Antibody Fv variants against a Streptomyces nucleic acid-binding protein

The target is a nucleic acid-binding protein from Streptomyces, possibly one domain of it: MATTYEFPSDLLAGQEELHQVRAELSALLKRLPWSVEPMDGFSDDTGWRKVERPASPGWTEDEQAEVEKLRRREHELTVFVSTHRFWAEVAAADRVEARSRLKHVHETAAEGE

The starting Fv, with VH and VL each numbered sequentially: VH: QVQLQESGPGLVKPSETLSLTCTVSGFPVYLSDLHWVRQAPGKGLEWLGVIYHNGSTSYNTPFTSRLTISVDTSKNQFSLKLSSVTAADTAVYYCAYERLTDTLHWGQGTLVTVSS VL: EIVLTQSPDFQSVTPKEKVTITCRASQSVSNKLHWYQQKPDQSPKLLIKHASTLESGIPSRFSGSGSGTDFTLTINSLEAEDAATYYCQQSRSTPWTFGQGTKLEIK

Computed backbone of the complex, before any changes:
């Protein structure tokens, strides 16, 4: 607690948007097929056990565009947060803890709200 | 900056299980497809397999009975287990991530020697 | 499985010269062909993605071309630091496969 850094509002907003973009991207990826391109399924029943992989319909153009949009924004925000001029104001010994505190700032929203 | 670091025993006895862990920093593993590749000394690159963003896996044909790739999102790690190893499994093992762009970004590699 | 065959296996080259490495796929991989550079005792490094797109941070002397089954990596003015082994890799279908590698040495 002795060294408490107050994050600039633009850095806080960038980190919050980064968490939201990552959550959206994760939810989308969980429901998308394993392959972007359409692929036939296969099975291999020549050994002592059967190996199978289901066919993939691939991703639609809209799904590909949405993933690309989210990935581009995720990258932009990651660069913005990691290279923010604020970090030059944090003593070198404190930077690891300060970056960790920023990454977890969304976790305090549940406490007294 | 994304960094991948392989860890695990450098020496494994024949018939045992080779177990490696890749620790990823700077990017969440759950936003990626996660790969393992190996390279025998003086040889070319051999793709072993992938765990996809949706949790399914695909393994190179020679390894389908021996290979397991898994992910631990809470530790931001993914792992390789290769059972019943022989001297032919001696190689540098690389973990790699793919940001859904079909291209690999590699860890530093770790040499695993299979010897009695 | 898609086999990638590189040519040549080995080439000794003079600095400032143009170097061309080819990769032939056993079946079409569309543009899902990527090039990696590997220096001794280092991990592979992405140079070219999707046949012709230069990866960020890679010098502009590197370029790629091709589609389908025939691909080319070009180094337009070889530098001493480019001595390495180069691999093509296809991501069109699993298993992902690599070419056998092309080793470049400086004369």
């Amino acid at each position: 607690m002795a060294t408490t850094y107050e994050f600039p509002s633009d850095l806080l907003a960038g980190q919050e948007e980064l968490h939201q973009v990552r959550a959206e991207l994760s939810a989308l990826l969980k429901r998308l097929p394993w392959s972007v391109e359409p692929m036939d399924g296969f099975s291999d029943d020549t050994g002592w056990r059967k190996v199978e992989r289901p066919a993939s319909p691939g991703w639609t153009e809209d799904e590909q565009a949405e993933v690309e949009k989210l990935r581009r924004r995720e990258h932009e925000l990651t660069v913005f947060v990691s290279t923010h001029r604020f970090w030059a104001e944090v003593a070198a010994a404190d930077r690891v803890e300060a970056r960790s505190r920023l990454k977890h700032v969304h976790e305090t929203a549940a406490e007294g709200e | 900056q994304v960094q991948l670091q392989e860890s695990g025993p450098g020496l494994v006895k024949p018939s045992e299980t080779l177990s490696l862990t890749c620790t990823v920093s700077g990017f969440p593993v759950y936003l990626s497809d996660l790969h393992w590749v190996r390279q025998a000394p003086g040889k070319g690159l051999e793709w072993l397999g992938v765990i996809y963003h949706n949790g399914s896996t695909s393994y190179n044909t020679p390894f389908t009975s021996r290979l397991t790739i898994s992910v631990d999102t809470s530790k931001n790690q993914f792992s390789l287990k290769l059972s019943s190893v022989t001297a032919a499994d001696t190689a540098v093992y690389y973990c790699a991530y793919e940001r859904l762009t079909d291209t690999l970004h590699w860890g530093q590699g770790t040499l695993v020697t299979v010897s009695s | 499985e898609i086999v990638l065959t590189q040519s040549p296996d080995f080439q000794s080259v003079t600095p400032k010269e143009k170097v061309t490495i080819t990769c032939r796929a056993s079946q079409s991989v569309s543009n899902k062909l990527h090039w990696y550079q590997q220096k001794p005792d280092q991990s592979p490094k992405l140079l070219i993605k999707h046949a012709s797109t230069l990866e960020s941070g890679i010098p502009s002397r590197f370029s790629g071309s091709g589609s389908g089954t025939d691909f080319t990596l070009t180094i337009n003015s070889l530098e001493a630091e480019d001595a390495a082994t180069y691999y093509c890799q296809q991501s069109r279908s699993t298993p992902w496969t690599f070419g056998q590698g092309t080793k470049l040495e400086i004369k």

Every structure and every effect on binding described here is a computed prediction, not a measurement.

1. What does phenylalanine in place of VH Leu31 do? Predicted affinity is lower, and the starting design remains the parent. Leucine lies against Arg22, Leu25 and Ser26 on a target helix, whereas the variant cannot be placed reliably. The ring may be too bulky for this spot.

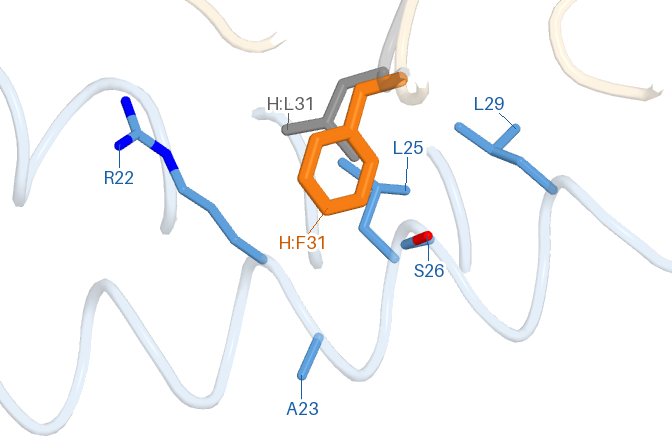
Phenylalanine (orange) in place of VH Leu31 (gray), overlaid on the parent's pose, with target Arg22, Leu25 and Ser26 in blue. Each close-up shows one of several predicted models, with close polar atoms joined by dashes; some don't hold up in repeat predictions, and the text doesn't count them.

2. How does phenylalanine in place of VH Ser56 fare? The modelled interaction gets much stronger, and this design becomes the parent. Serine only grazes target Trp34, but the ring rests against Trp34, Arg53 and Pro54, probably covering surface that serine cannot reach. The pose also shifts: VH Thr57 gains a backbone hydrogen bond to target Arg53, while VH His53 and Arg99 lose hydrogen bonds.

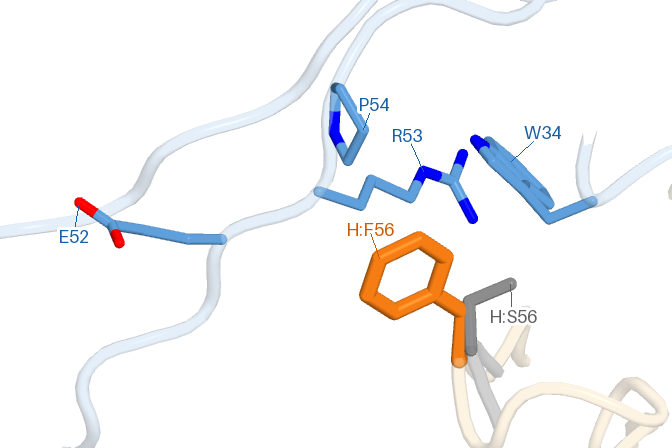
Phenylalanine in place of VH Ser56, shown in the new pose with target Trp34, Arg53 and Pro54.

3. What comes of arginine in place of VH Tyr52? Predicted affinity is about the same, so the parent stays. Arginine keeps the contact with target Trp34 and adds a salt bridge to Glu37. The cost of stripping water from the two charges may cancel that gain.

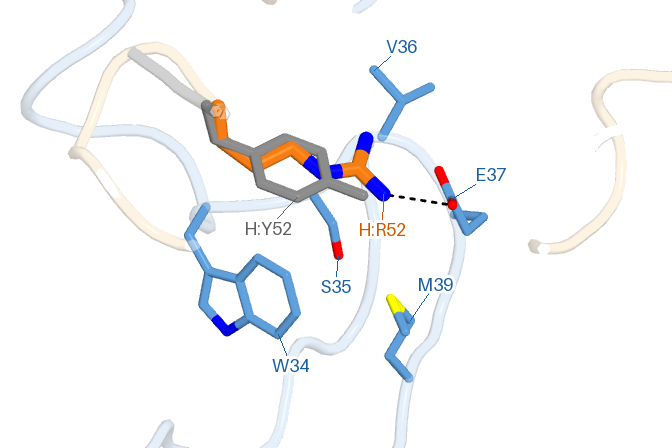
Arginine in place of VH Tyr52, with target Trp34, Ser35 and Glu37.

4. What about leucine in place of VH Tyr30? The calculation strongly disfavors it and finds no dependable binding position. Tyrosine only brushes target Ser26 in the parent, so its contacts do not explain the loss.

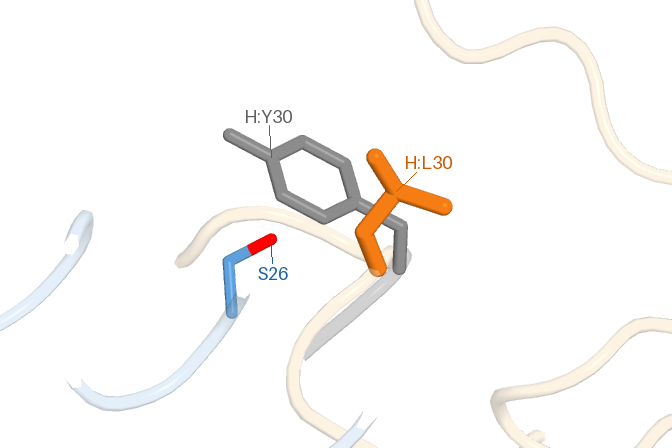
Leucine in place of VH Tyr30, beside target Ser26.

5. What happens in VH with leucine in place of Gly26, tyrosine in place of Phe27 and valine in place of Ser58? Predicted affinity is higher, and all three mutations pass into the parent. Leucine keeps the backbone hydrogen bond to target Arg22 and reaches Thr78 and Ser82. Tyrosine extends its contact from target Glu74 to His75 and Thr78, hydrogen bonding to His75. Valine trades a hydrogen bond with target Arg53 for packing. Broader contact may be the reason, but this design alone cannot divide the credit.

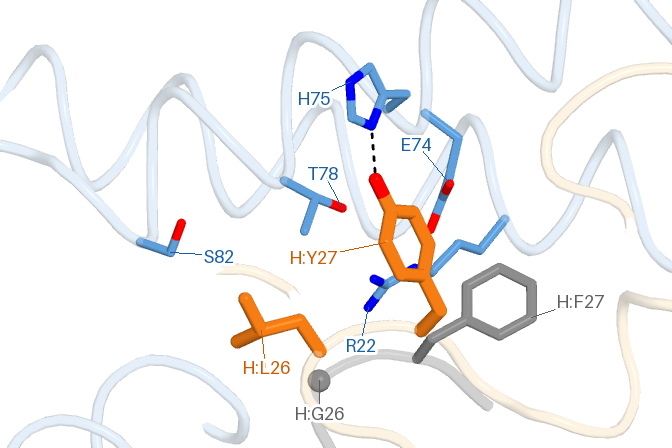
Leucine in place of VH Gly26 and tyrosine in place of VH Phe27, with target Arg22, His75, Thr78 and Ser82.

6. How does serine in place of VH His53 compare? The modelled interaction gets much weaker, so histidine stays. Its ring sits against target Leu29, which serine scarcely reaches, and VH Leu26 also loses target Ser82. Serine is probably too short to cover the nonpolar side chain of Leu29.

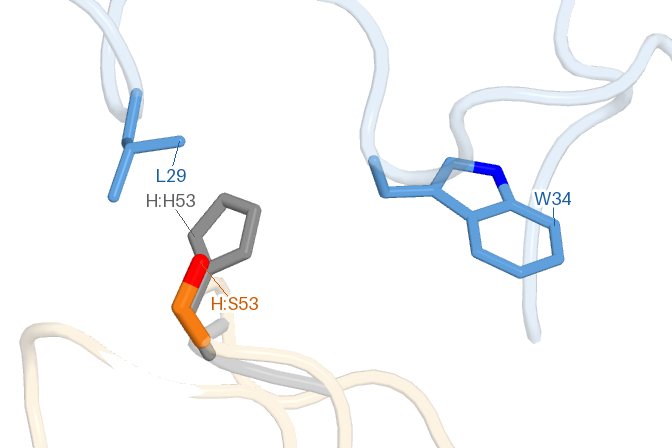
Serine in place of VH His53, with target Leu29 and Trp34.

7. What if VH has glycine in place of Leu26, phenylalanine in place of Tyr27 and serine in place of Phe56? Predicted affinity is far lower, and the parent is kept. Position 26 gives up target Thr78 and Ser82, position 27 retains only Glu74, and position 56 lets go of Arg53 and Pro54. Losing packing on both a helix and the Trp34 patch is a plausible cause, though no single mutation is isolated.

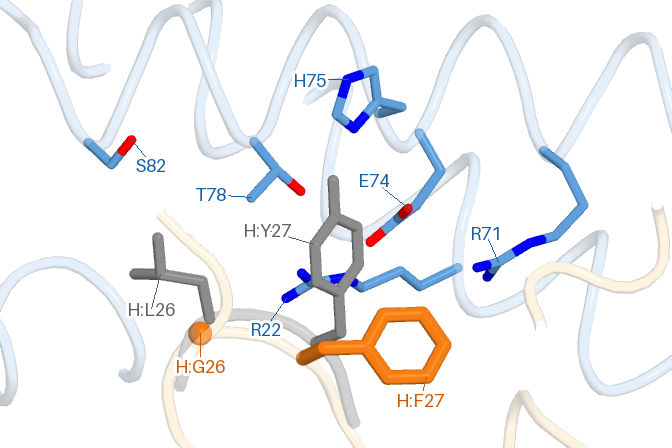
Glycine in place of VH Leu26 and phenylalanine in place of VH Tyr27, with target Arg22, Glu74, Thr78 and Ser82.

8. What does phenylalanine in place of VH Leu31 do in the current parent? It is strongly disfavored by the calculation. The ring meets target Arg22, Leu25 and Ser26 just as leucine does, but VH Leu26 loses target Ser82 and VH Tyr52 loses target Glu37. Fitting the larger side chain seems to disturb other parts of the interface.

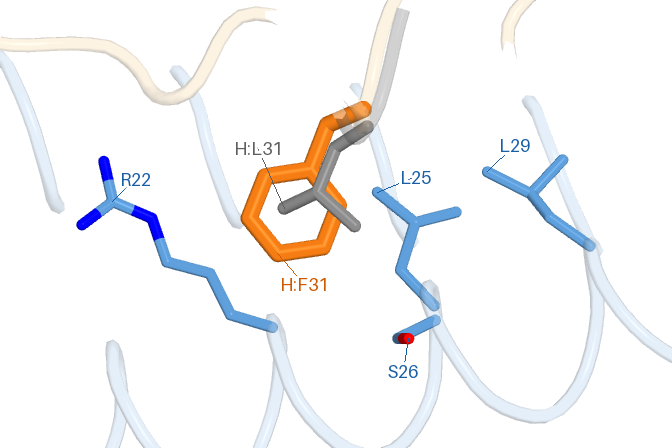
Phenylalanine in place of VH Leu31, with target Arg22, Leu25, Ser26 and Leu29.

9. What follows in VH from phenylalanine in place of Tyr27, serine in place of Tyr52 and threonine in place of His53? The modelled interaction gets far weaker, with no trustworthy pose. In the parent, VH Tyr52 covers target Trp34, Ser35 and Glu37, and VH His53 covers Leu29. Shrinking both neighbors could leave that surface bare, but the three effects cannot be separated.

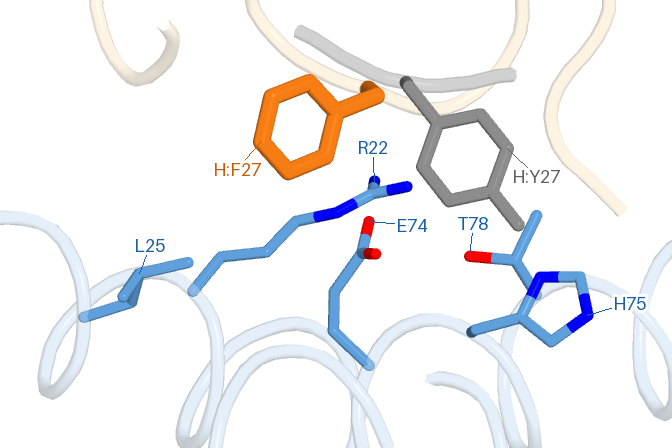
Phenylalanine in place of VH Tyr27, overlaid on the parent's pose near target Glu74, His75 and Thr78.

10. What is the effect of tyrosine in place of VL Lys32? Predicted affinity is much lower, so lysine stays. Its hydrogen bond to target Gln64 gives way to a glancing contact, and VH Leu26 and Tyr52 lose some packing too. A flexible amine probably reaches the glutamine more easily than a rigid ring's hydroxyl does.

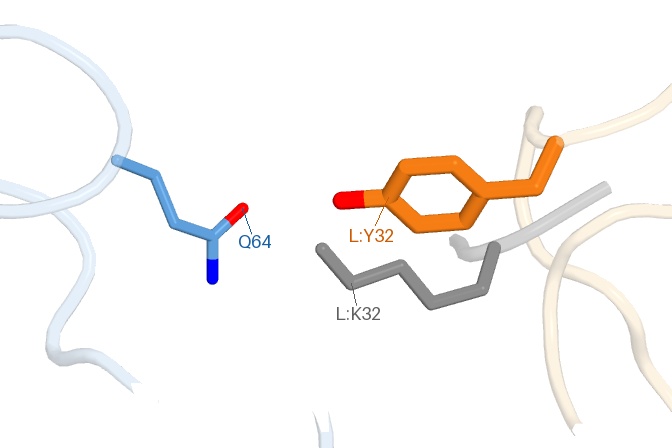
Tyrosine in place of VL Lys32, beside target Gln64.

11. How does VH fare with arginine in place of Tyr52, valine in place of Leu100 and serine in place of Thr101? The calculation heavily disfavors this design and leaves its placement uncertain. In the parent, VH Leu100 lies along target Glu68 and Arg72, and VH Thr101 meets Gln64. Arginine alone is neutral in an earlier parent, so suspicion falls on the shortened CDR-H3 side chains, without proof.

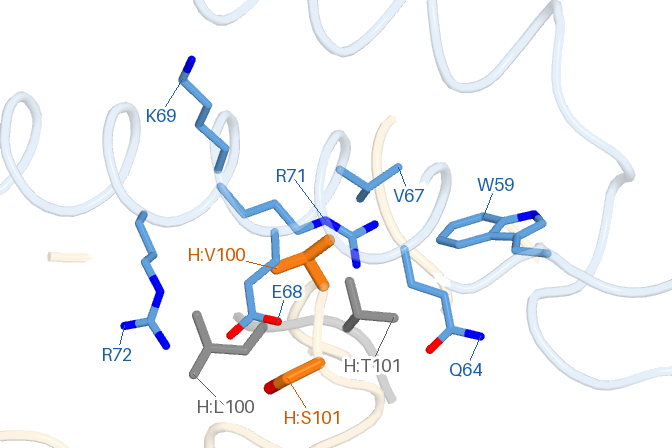
Valine in place of VH Leu100 and serine in place of VH Thr101, overlaid on the parent's pose near target Gln64, Glu68 and Arg72.

12. What about tryptophan in place of Tyr27, valine in place of Leu31 and alanine in place of Leu100, all in VH? The result is a much weaker modelled interaction. Tryptophan keeps tyrosine's packing partners and moves the hydrogen bond from target His75 to Glu74. Valine loses target Arg22 and Ser26, and alanine loses Arg72. The shorter side chains may be responsible, although tryptophan could contribute.

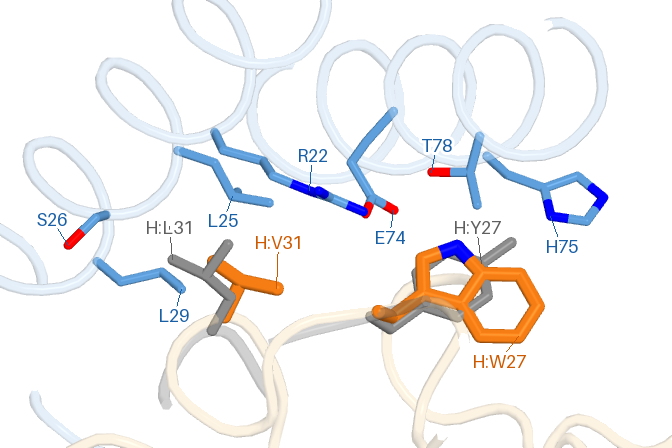
Tryptophan in place of VH Tyr27 and valine in place of VH Leu31, with target Arg22, Leu25, Glu74 and His75.

13. What if VH carries lysine in place of Leu26, glutamate in place of Leu31 and serine in place of Tyr52? Predicted affinity is far lower, and no reliable complex emerges. Charges replace two leucines that rest on the target's helices, and the tyrosine that hydrogen bonds to target Glu37 is gone. Burying charge and removing the ring could each be costly.

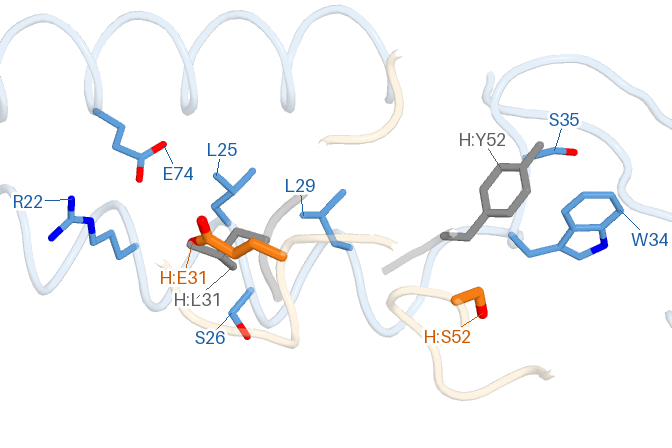
Glutamate in place of VH Leu31 and serine in place of VH Tyr52, with target Arg22, Leu25, Trp34 and Ser35.

14. What results in VH from tryptophan in place of Tyr30, aspartate in place of Asn54 and threonine in place of Tyr59? This set is strongly disfavored by the calculation, which cannot settle on a pose. In the parent, the first two residues only skim target Ser26 and Trp34, while the third leans on Arg49. Such modest contacts do not readily explain so large a drop.

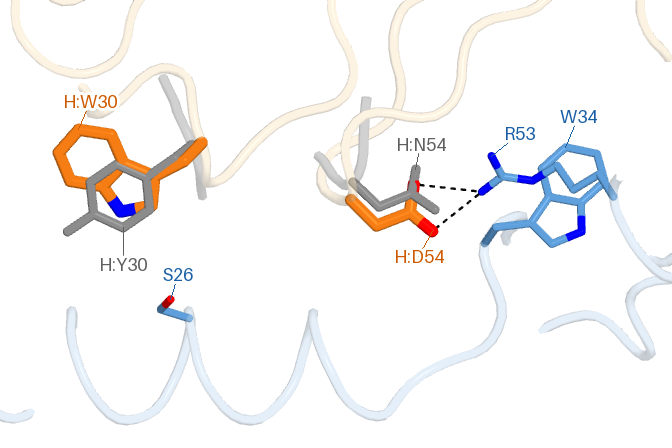
Tryptophan in place of VH Tyr30 and aspartate in place of VH Asn54, with target Ser26, Trp34 and Arg53.

15. How do tyrosine in place of VH Leu31, tryptophan in place of VH Val58 and histidine in place of VL Thr94 combine? The modelled interaction gets much weaker, and the Fv has no dependable position. All three side chains grow, so crowding is plausible. The tyrosine recalls the poor results with phenylalanine at VH 31, but its own effect is not isolated.

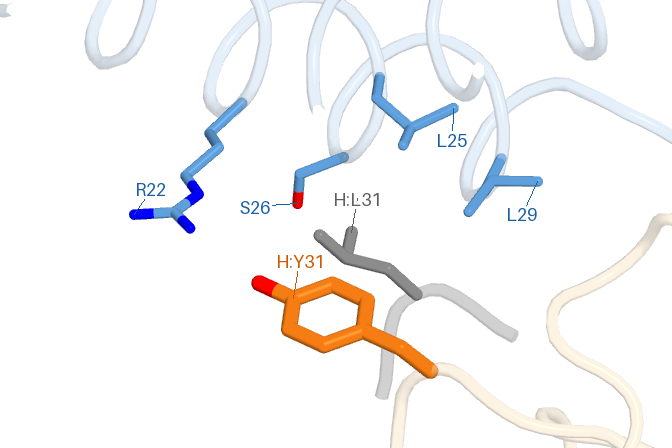
Tyrosine in place of VH Leu31, with target Arg22, Leu25, Ser26 and Leu29.

16. What does glutamine in place of VH Thr57 do? It gives a far lower predicted affinity, and threonine is retained. The backbone hydrogen bond to target Arg53 survives, so the direct contact does not explain the result. Some contacts appear elsewhere, while VH Tyr52 loses target Glu37 and VH Arg99 loses His75. Branched threonine may help hold CDR-H2 in shape.

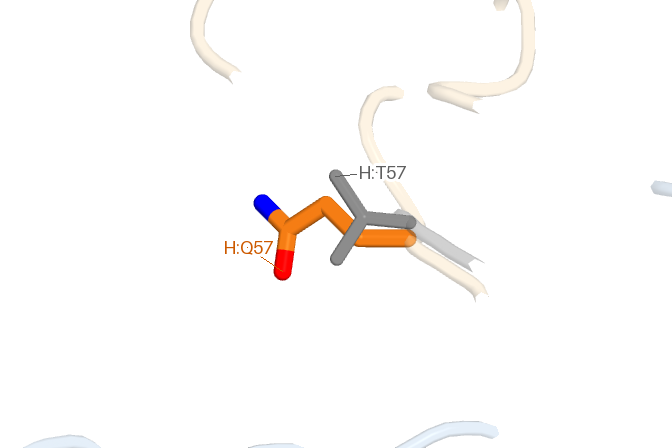
Glutamine in place of VH Thr57, with no target residue near enough to be drawn.

17. What happens in VH with phenylalanine in place of Tyr27, arginine in place of Tyr52 and valine in place of Leu100? The calculation disfavors the design by a wide margin. The Fv moves, bringing phenylalanine to target Ala13 and Glu17, valine to Gln20 and Val21, and arginine near the likewise positive Lys69. Together the mutations appear to undermine the parent's fit.

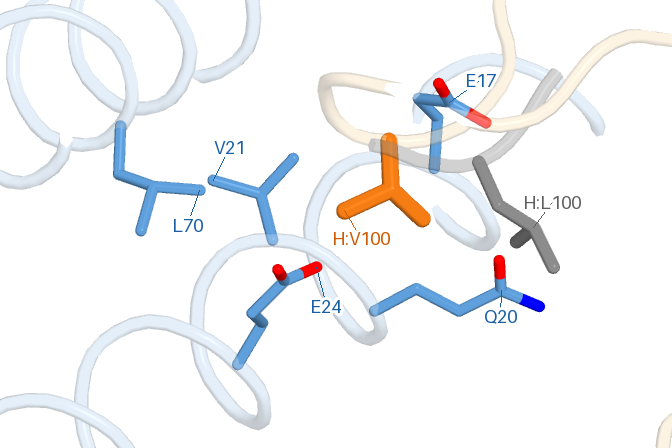
Valine in place of VH Leu100, shown in the new pose with target Glu17, Gln20 and Val21.

18. How does phenylalanine in place of VH Tyr27 fare by itself? Predicted affinity is higher, and the mutation is carried forward. The ring keeps target Glu74 but gives up His75 and Thr78, hydrogen bond included, so these contacts do not explain the gain. The result suggests that design 5 owes its advantage to VH Leu26, Val58 or both, and that the accompanying mutations drive the losses in designs 7, 9 and 17.

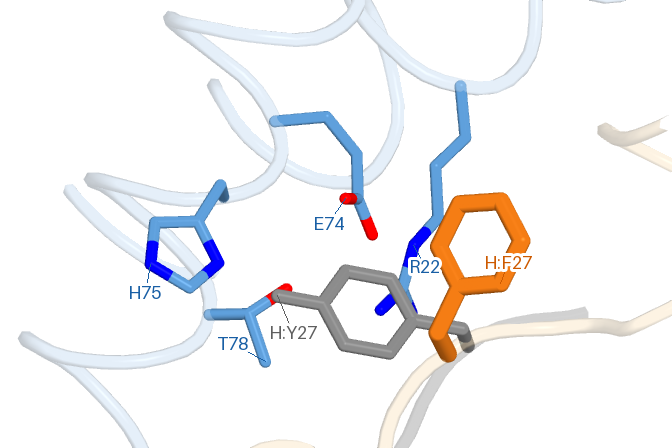
Phenylalanine in place of VH Tyr27, with target Arg22, Glu74, His75 and Thr78.

Design 18 is the best overall, with a predicted affinity far higher than the start's and a confidently modelled interface. Its VH has leucine in place of Gly26, phenylalanine in place of Ser56 and valine in place of Ser58, and its VL is unchanged: VH: QVQLQESGPGLVKPSETLSLTCTVSLFPVYLSDLHWVRQAPGKGLEWLGVIYHNGFTVYNTPFTSRLTISVDTSKNQFSLKLSSVTAADTAVYYCAYERLTDTLHWGQGTLVTVSS VL: EIVLTQSPDFQSVTPKEKVTITCRASQSVSNKLHWYQQKPDQSPKLLIKHASTLESGIPSRFSGSGSGTDFTLTINSLEAEDAATYYCQQSRSTPWTFGQGTKLEIK

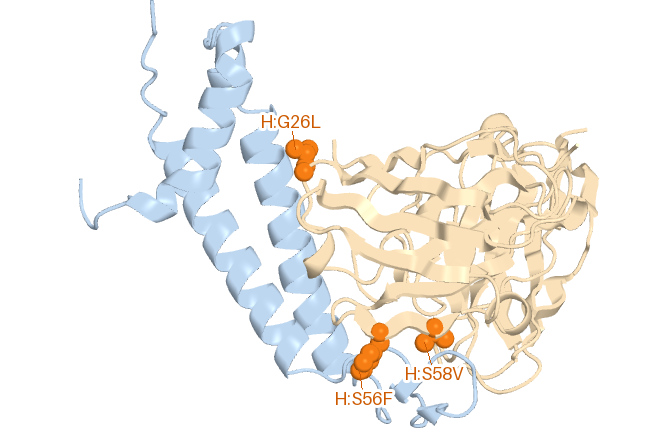
The whole final complex, with the target pale blue, the Fv pale orange and the side chains that differ from the start as orange spheres.

Against this target, the predictions favor well-fitted nonpolar and aromatic side chains, mostly from VH. The clearest single gain is phenylalanine at VH 56, covering target Trp34, Arg53 and Pro54. Nearby, VH Val58 meets target Met39 and Arg53, and threonine is preferred to glutamine at VH 57. VH 52 appears to suit a large side chain that both covers target Trp34 and bonds to Glu37, as tyrosine and arginine each do.

Along the target's helices, the favored design has leucine at VH 26 against Thr78 and Ser82, phenylalanine at VH 27 against Glu74, leucine at VH 31 against Arg22, Leu25 and Ser26, and histidine at VH 53 against Leu29. VH Leu100 and Thr101 cover the target helix from Gln64 to Arg72, and VL Lys32 supplies a hydrogen bond to Gln64.

The predictions argue against an aromatic ring at VH 31, serine at VH 53, tyrosine at VL 32 and leucine at VH 30, even though VH Tyr30 makes little contact. Shortening VH Leu100 and placing charges at VH 26 and 31 also look risky, though these are seen only in combinations. An added polar contact is not enough by itself: the salt bridge from VH 52 brings no computed gain, and VH 27 does better without its hydrogen bond.